Substitutions in a nanobody designed against a DUF7674 protein

The target was a DUF7674 domain-containing protein from Bacillaceae.

Target sequence: MITKQNVIPLLKEACPSFEPSEEVDLNDKDELQHELSRVAGHLISLEYNGQLQREPDVFEAIEQLYIEGEADVKEAVTTGLFQAMHEMIIDQQISPEEIGMLLKPHSLKWWKTIDHFSENSGEQ

Starting nanobody, numbered sequentially along the chain: EVQLVESGGGLVQPGRSLTLSCAASGFTISNLNVGWYRQAPGKQRELVAAITGGRINYADSVKGRFTISRDNAKNSIYLQMNSLRPEDTALYYCAALDPRSPKLYWGQGTQVTVSS

Folding the sequences together gives this model.
Amino acid sequence: MITKQNVIPLLKEACPSFEPSEEVDLNDKDELQHELSRVAGHLISLEYNGQLQREPDVFEAIEQLYIEGEADVKEAVTTGLFQAMHEMIIDQQISPEEIGMLLKPHSLKWWKTIDHFSENSGEQ
Amino acid sequence: EVQLVESGGGLVQPGRSLTLSCAASGFTISNLNVGWYRQAPGKQRELVAAITGGRINYADSVKGRFTISRDNAKNSIYLQMNSLRPEDTALYYCAALDPRSPKLYWGQGTQVTVSS
């Protein structure tokens, strides 16, 4: 099982261009979620520049966080990473479907649920 | 059995205030991500306000007028609506996401009508 303290190191290993913050208590829920929002910003920047689909390791890492993560890891990834990404795509001309196309099966299921919660499903 | 029940809707005059409440039962709302949505007739449902972890987000049309809050002791979510406008007329829904599983819960809605 993956614990909170391993989340950011795993994502950094999968996405070397991300620069982790110094002096973050990764076991603190609020600090971990804030740091994950910085990962979200980095990934959305890559997508805006047409580079995110070239980072398959990051999608595998996110998939493993949802498969092997403890409940508080899943909470952090959902709230800190995916919901933050969803908030950012609205202003960046990126559709939720463009992100979803890059995700593996378990993380895609979570992404779709978040899309319905976060807004702008576009359905009537 | 998990339920969200909205209350506090009604008919009010423009410029007045109204407070919506959403009571949760069958689960504890602490650590859930929560929000208020609205749907006017013939329009798509839109987010009004959400609390996601330590972040609060508002639709641009309600910023400065509406305030979302959560009271974990009462297992309830609130929407304070000030300076109401006819454009705020809609059916308002409470929603909650369990970020530890992909479960999304919706209330049945409460009608807000802003009219002279």

All structures and changes in binding were computed predictions, and none was checked by experiment.

The first mutant combined G35L in CDR1 with R100L in CDR3. Binder Gly35 had only grazed target Phe117, whereas Arg100 had formed a salt bridge with target Glu75. Predicted affinity fell sharply, and the starting design remained the parent sequence. No reliable bound structure emerged. Leucine cannot replace a charge pair, and it may also have crowded the space at position 35.

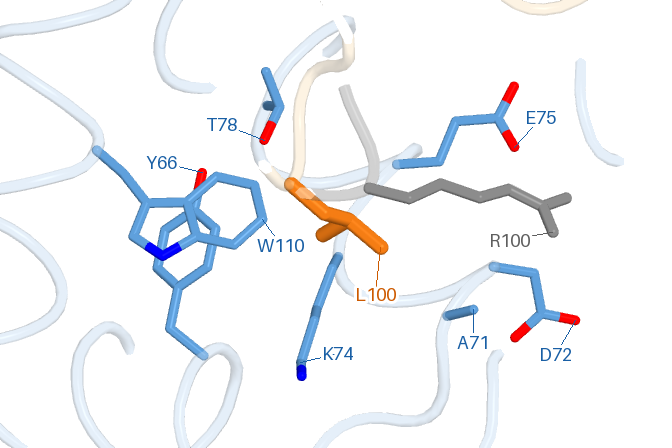
R100L overlaid on the parent's pose, with the old side chain in gray, the new one in orange and target residues, including Ala71 and Glu75, in blue. Here and below, any dashes link polar atoms that lie close in one sampled model; the text follows the consensus of the predictions, so the two can differ.

L97F and P99L both altered CDR3. Leu97 had rested against target Phe117, and Pro99 had contacted target Glu75 and Thr78, with a backbone hydrogen bond to the latter. The pair was predicted to be strongly deleterious. The nanobody could not be placed with confidence, possibly because the loop needed proline's rigidity or lacked room for a ring at 97.

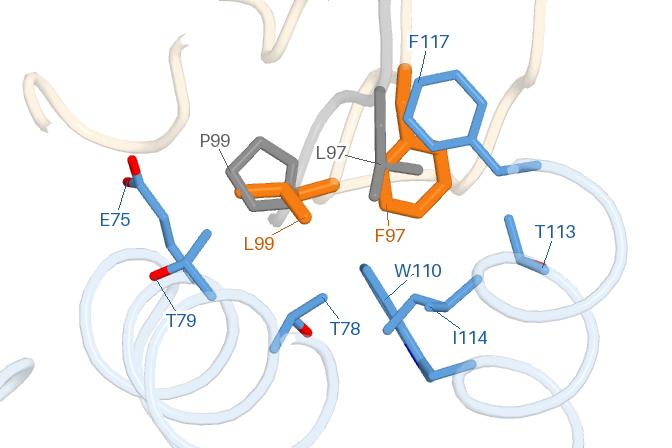
L97F and P99L, with target residues including Glu75, Thr78 and Phe117.

R55T was paired with L104Q. In CDR2, Arg55 had made a salt bridge to target Glu87, touched Ala84 and hydrogen-bonded to the backbone of Thr79; in CDR3, Leu104 had lain against target His116 and Phe117. These substitutions were expected to reduce affinity greatly. The binding mode became uncertain, and either the loss of a long cation or the added polarity at 104 could have been responsible.

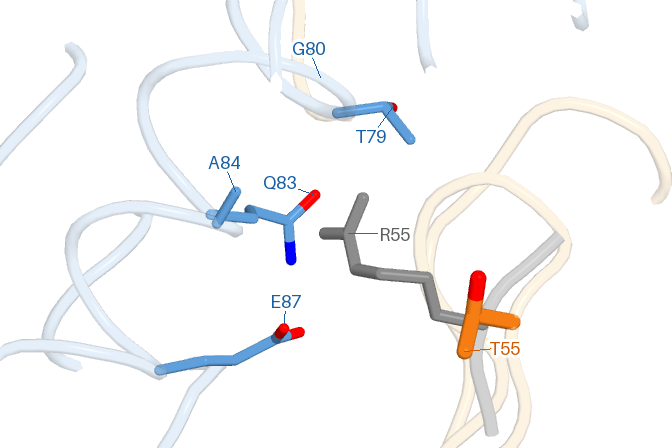
R55T overlaid on the parent's pose, near target Thr79, Ala84 and Glu87.

The next mutant carried N33F and L97M. Asn33 in CDR1 had hydrogen-bonded to target Thr79 and Gln83 and, like binder Leu97, had touched target Phe117. Predicted affinity rose, and this mutant became the parent sequence. Phe33 packed against target Thr78, Thr79, Gln83, Ile114 and Phe117, while Met97 reached target Thr113, Ile114 and Phe117. Nearby, binder Thr52 gained a hydrogen bond to target Gln83, and framework Tyr37 moved a hydrogen bond from the backbone of target Phe117 to that of His116. Broader nonpolar packing probably outweighed the loss of asparagine's hydrogen bonds, although neither substitution could be credited alone.

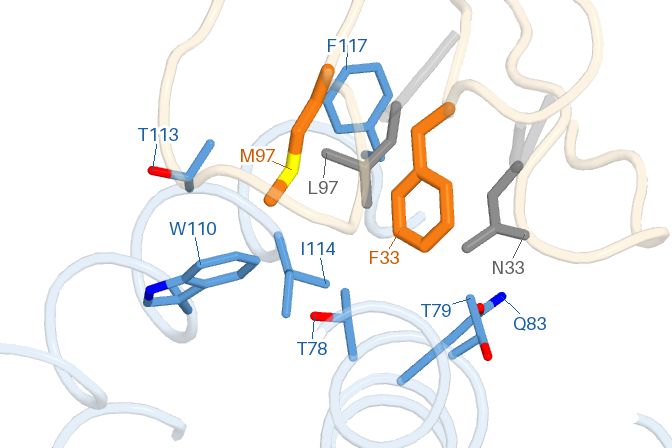
N33F and L97M, with target residues including Thr78, Gln83, Ile114 and Phe117.

F33I and P102L were then introduced together. Phe33 had occupied the patch around target Ile114 and Phe117, and Pro102 in CDR3 had contacted target Lys109 and Trp110, with a backbone hydrogen bond to Thr113. A large decrease in predicted affinity followed. The modelled complex was too uncertain to interpret, but isoleucine may have covered the patch less well than a flat ring, and removing proline may have loosened the loop.

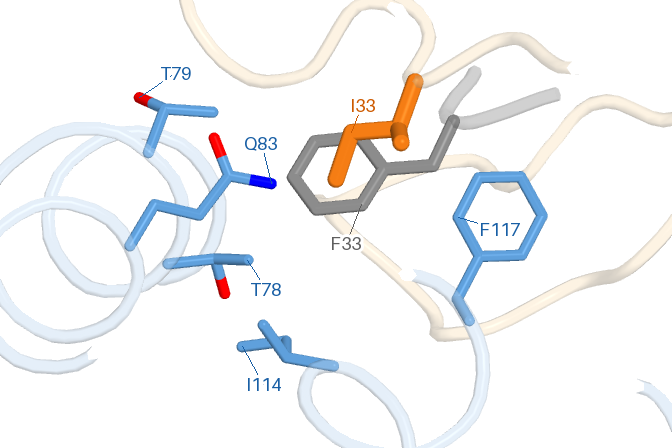
F33I among target Thr78, Thr79, Gln83, Ile114 and Phe117.

Another mutant joined M97F to P102L. Met97 had touched target Thr113, Ile114 and Phe117, and Pro102 had sat along the same helix at target Lys109 and Trp110. The combination was predicted to be highly deleterious. No dependable pose was obtained. A rigid ring may have fitted poorly where methionine could bend, though the proline substitution offered an equally plausible cause.

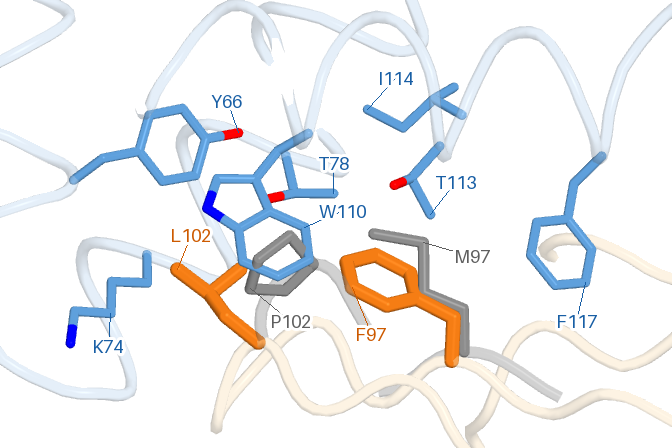
M97F and P102L, with target residues including Trp110, Thr113, Ile114 and Phe117.

G35P and N57Q changed a glycine in marginal contact with target Phe117 and a CDR2 asparagine that lay against target Glu119. Predicted affinity fell steeply, and the new contacts could not be assigned. Proline lacks a backbone NH and may have disrupted the strand at position 35; the longer glutamine could also have contributed.

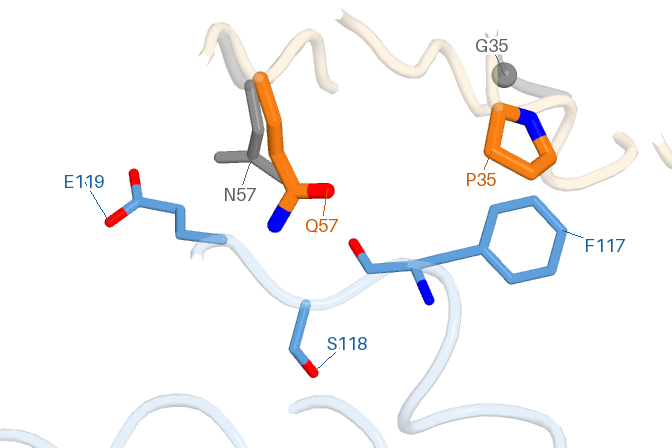
G35P and N57Q overlaid on the parent's pose, beside target Phe117, Ser118 and Glu119.

G53D was combined with M97E. Gly53 in CDR2 had just brushed target Gln33, while Met97 had packed beside target Ile114 and Phe117. The mutant was expected to reduce affinity substantially, and it gave no trustworthy complex. Burying a carboxylate among nonpolar side chains is costly, which made Glu97 a likely cause, but the loss of a flexible glycine could not be excluded.

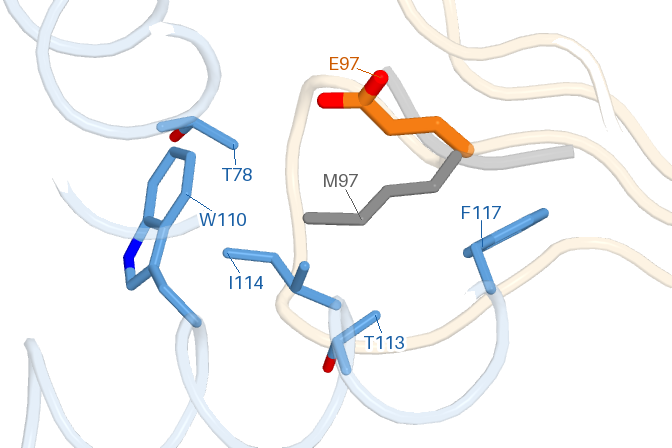
M97E overlaid on the parent's pose, near target Trp110, Thr113, Ile114 and Phe117.

M97F was next tested with P102Q, again replacing the methionine beside target Phe117 and the proline beside target Lys109 and Trp110. Predicted affinity decreased markedly, and the binding geometry was unresolved. A polar residue at 102 thus fared much as leucine had, consistent with a need for proline there, a poor fit of phenylalanine at 97, or both.

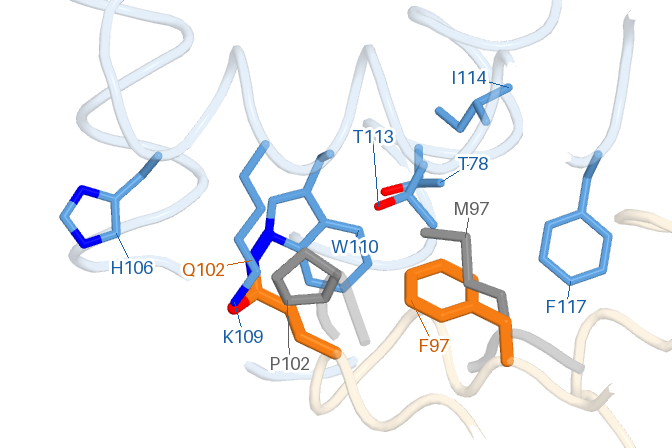
M97F and P102Q, with target residues including Lys109, Trp110, Thr113 and Phe117.

G54N and I56T altered two CDR2 residues that had made no persistent contact with the target. The pair was predicted to be beneficial and was carried into the parent sequence. Neither Asn54 nor Thr56 made steady contact either, so the interface did not explain the gain. An indirect effect on the loop bearing binder Arg55 was one possibility.

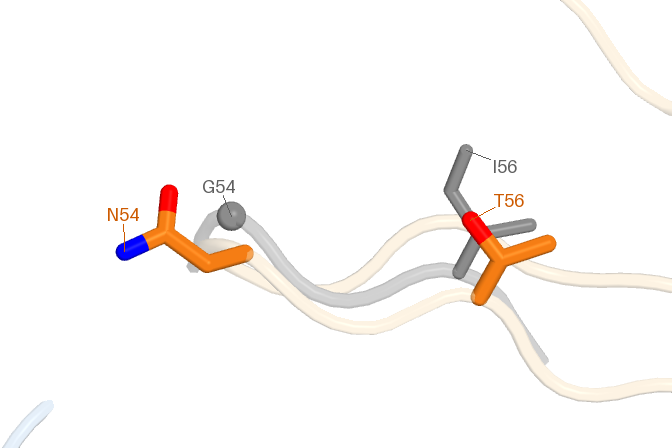
G54N and I56T, with no target residue close enough to be drawn.

On this background, N31T was combined with P102L. Asn31 in CDR1 had scarcely reached target Glu75, and Pro102 had kept its contacts with target Lys109 and Trp110 and its backbone hydrogen bond to Thr113. Predicted affinity fell far below that of the parent sequence. Thr31 remained at the edge of Glu75, while Leu102 touched the same three target residues as proline but lacked the hydrogen bond. Binder Met97 also lost contact with target Trp110 and Ile114, suggesting that proline had helped seat the rest of CDR3.

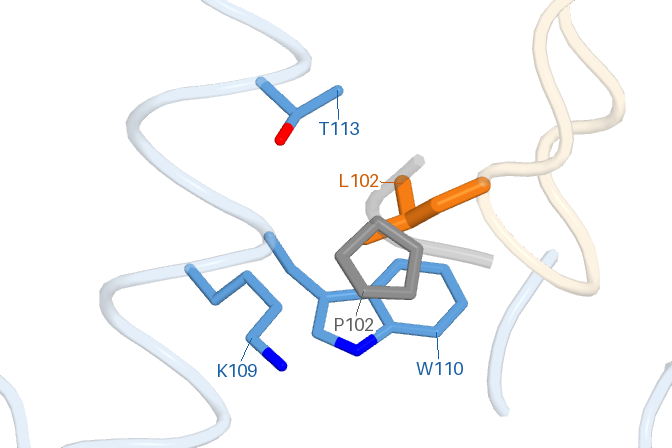
P102L beside target Lys109, Trp110 and Thr113.

P102L was also paired with T52V. Thr52 in CDR2 had hydrogen-bonded to target Gln83 and touched Phe117, while the Pro102 backbone had bonded to target Thr113. The predicted effect was strongly deleterious. Both new residues retained packing contacts, but both hydrogen bonds disappeared, as did the bond from binder Tyr37 to target His116 and the salt bridge from binder Arg55 to target Glu87. Nonpolar contact apparently did not compensate for these polar losses.

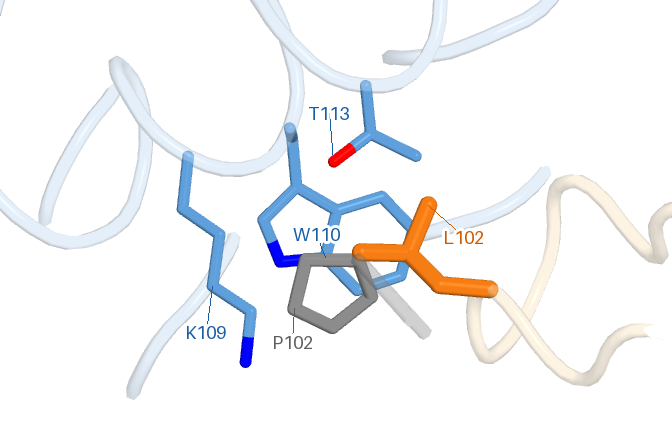
P102L in the mutant also carrying T52V, with target Lys109, Trp110 and Thr113.

N31T and M97F were then combined. Asn31 had lightly touched target Glu75, and Met97 had spanned target Trp110, Thr113, Ile114 and Phe117. Predicted affinity decreased by a wide margin. Thr31 gained nothing, and Phe97 reached only target Thr113 and Phe117; binder Pro99 and Leu104 also lost their contacts with target Thr79 and Thr113, respectively. The ring seemed unable to follow the helix surface as methionine had, in keeping with the other mutants containing Phe97.

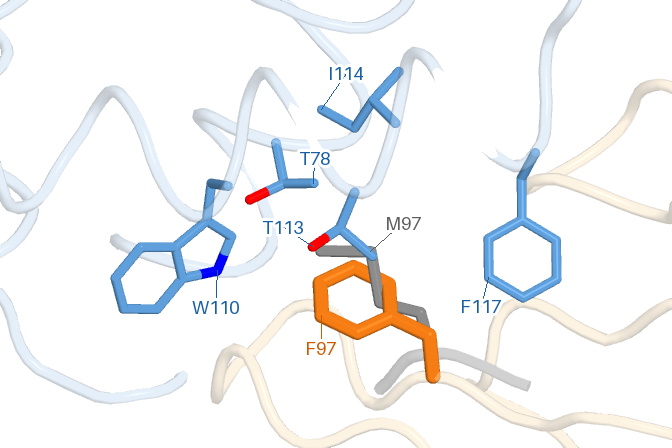
M97F among target Thr78, Trp110, Thr113, Ile114 and Phe117.

A further mutant carried N31T with T52V, replacing the asparagine near target Glu75 and the threonine that had hydrogen-bonded to target Gln83. It was predicted to be roughly neutral, and the parent sequence was kept. Val52 packed against target Gln83 and Phe117, Thr31 still only grazed Glu75, and binder Asn57 gained a hydrogen bond to the backbone of Phe117. Valine resembles threonine in shape, so the hydroxyl at 52 appeared dispensable. Tolerance of this pair also pointed to P102L and M97F as the main liabilities in the preceding three mutants.

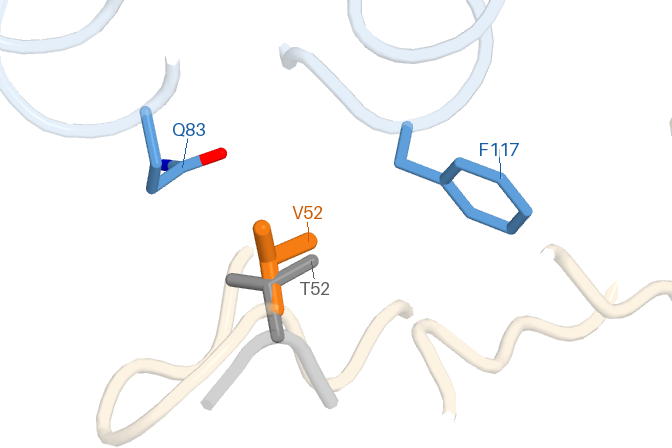
T52V beside target Gln83 and Phe117.

N31T was next joined by L32A in CDR1. Asn31 had made only glancing contact with target Glu75, and Leu32 had no steady partner on the target. The substitutions were expected to enhance affinity, and both entered the parent sequence. Thr31 now hydrogen-bonded to Glu75, and binder Ala95 gained contact with target Phe117, although Phe33 lost contact with target Thr79. Because Thr31 had not formed this bond in earlier mutants, the smaller neighbour at 32 may have let the loop settle differently.

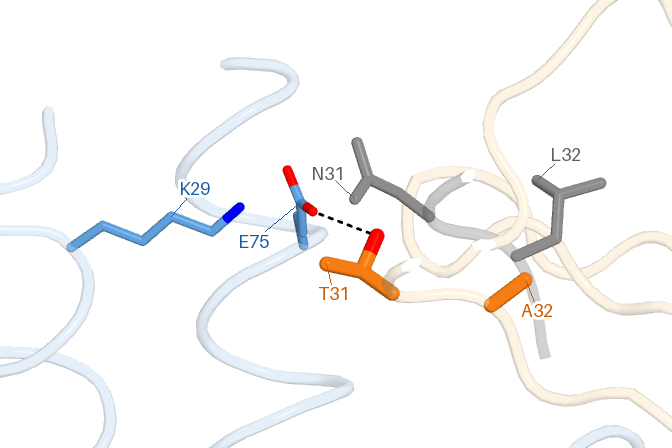
N31T and L32A, with target Lys29 and Glu75.

F33Y was tested with L104N. Phe33 had contacted target Thr78, Gln83, Ile114 and Phe117, and Leu104 had covered target Thr113, His116 and Phe117. Predicted affinity fell considerably, and the nanobody shifted on the target. Tyr33 hydrogen-bonded to Gln83 but no longer reached Thr78 or Ile114, and Asn104 retained only Phe117. The hydrogen bonds from binder Thr31 and Tyr37 were also lost. Added polarity at one or both sites probably disturbed a closely fitted nonpolar surface.

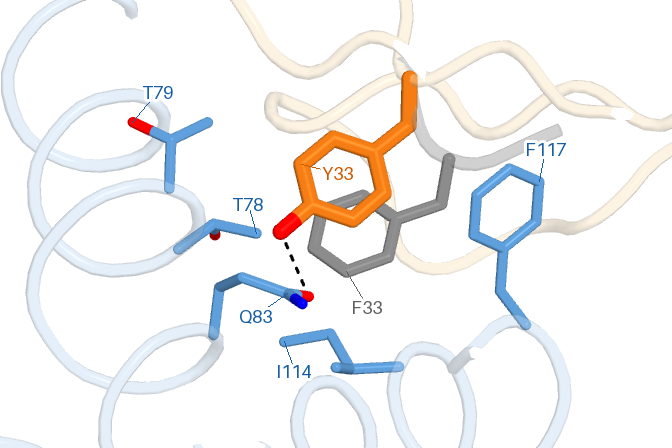
F33Y among target Thr78, Thr79, Gln83, Ile114 and Phe117.

The best design carried N31T, L32A, N33F, G54N, I56T and L97M. Its interface was modelled with confidence, and its predicted affinity was far above that of the starting nanobody.

Final sequence: EVQLVESGGGLVQPGRSLTLSCAASGFTISTAFVGWYRQAPGKQRELVAAITGNRTNYADSVKGRFTISRDNAKNSIYLQMNSLRPEDTALYYCAAMDPRSPKLYWGQGTQVTVSS

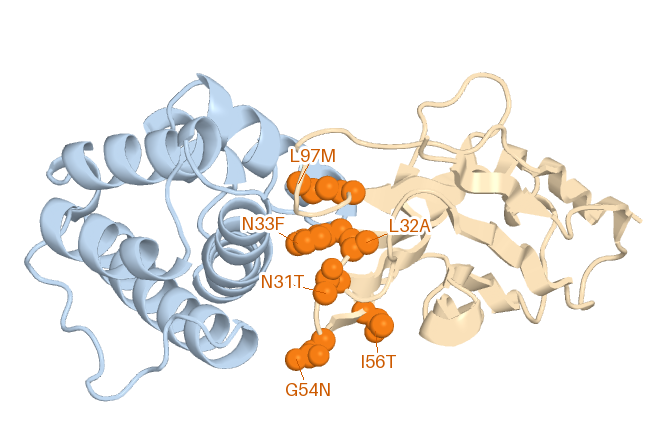
The whole final complex, with the target in pale blue, the binder in pale orange and side chains that differ from the start as orange spheres.

Overall, the predictions favored a binder that surrounded target Phe117 and its helical neighbours with nonpolar side chains: phenylalanine at 33, flexible methionine at 97 and leucine at 104, supported by Leu47, Ala50, Ala95 and threonine or valine at 52. Prolines at 99 and 102 supplied both packing and backbone hydrogen bonds, to target Thr78 and Thr113. Around this core, the favored binder paired Arg55 with target Glu87 and both Arg100 and Thr31 with target Glu75, the threonine bonding only when alanine occupied 32. Binder Tyr37 and Asn57 hydrogen-bonded to the target backbone.

The predictions most consistently disfavored phenylalanine at 97 and replacement of Pro102. They also disfavored mutants that removed either arginine, replaced Gly35, placed an acid at 97 or a polar residue at 104, or exchanged Phe33 for isoleucine or tyrosine, although each of these substitutions was assessed only alongside another.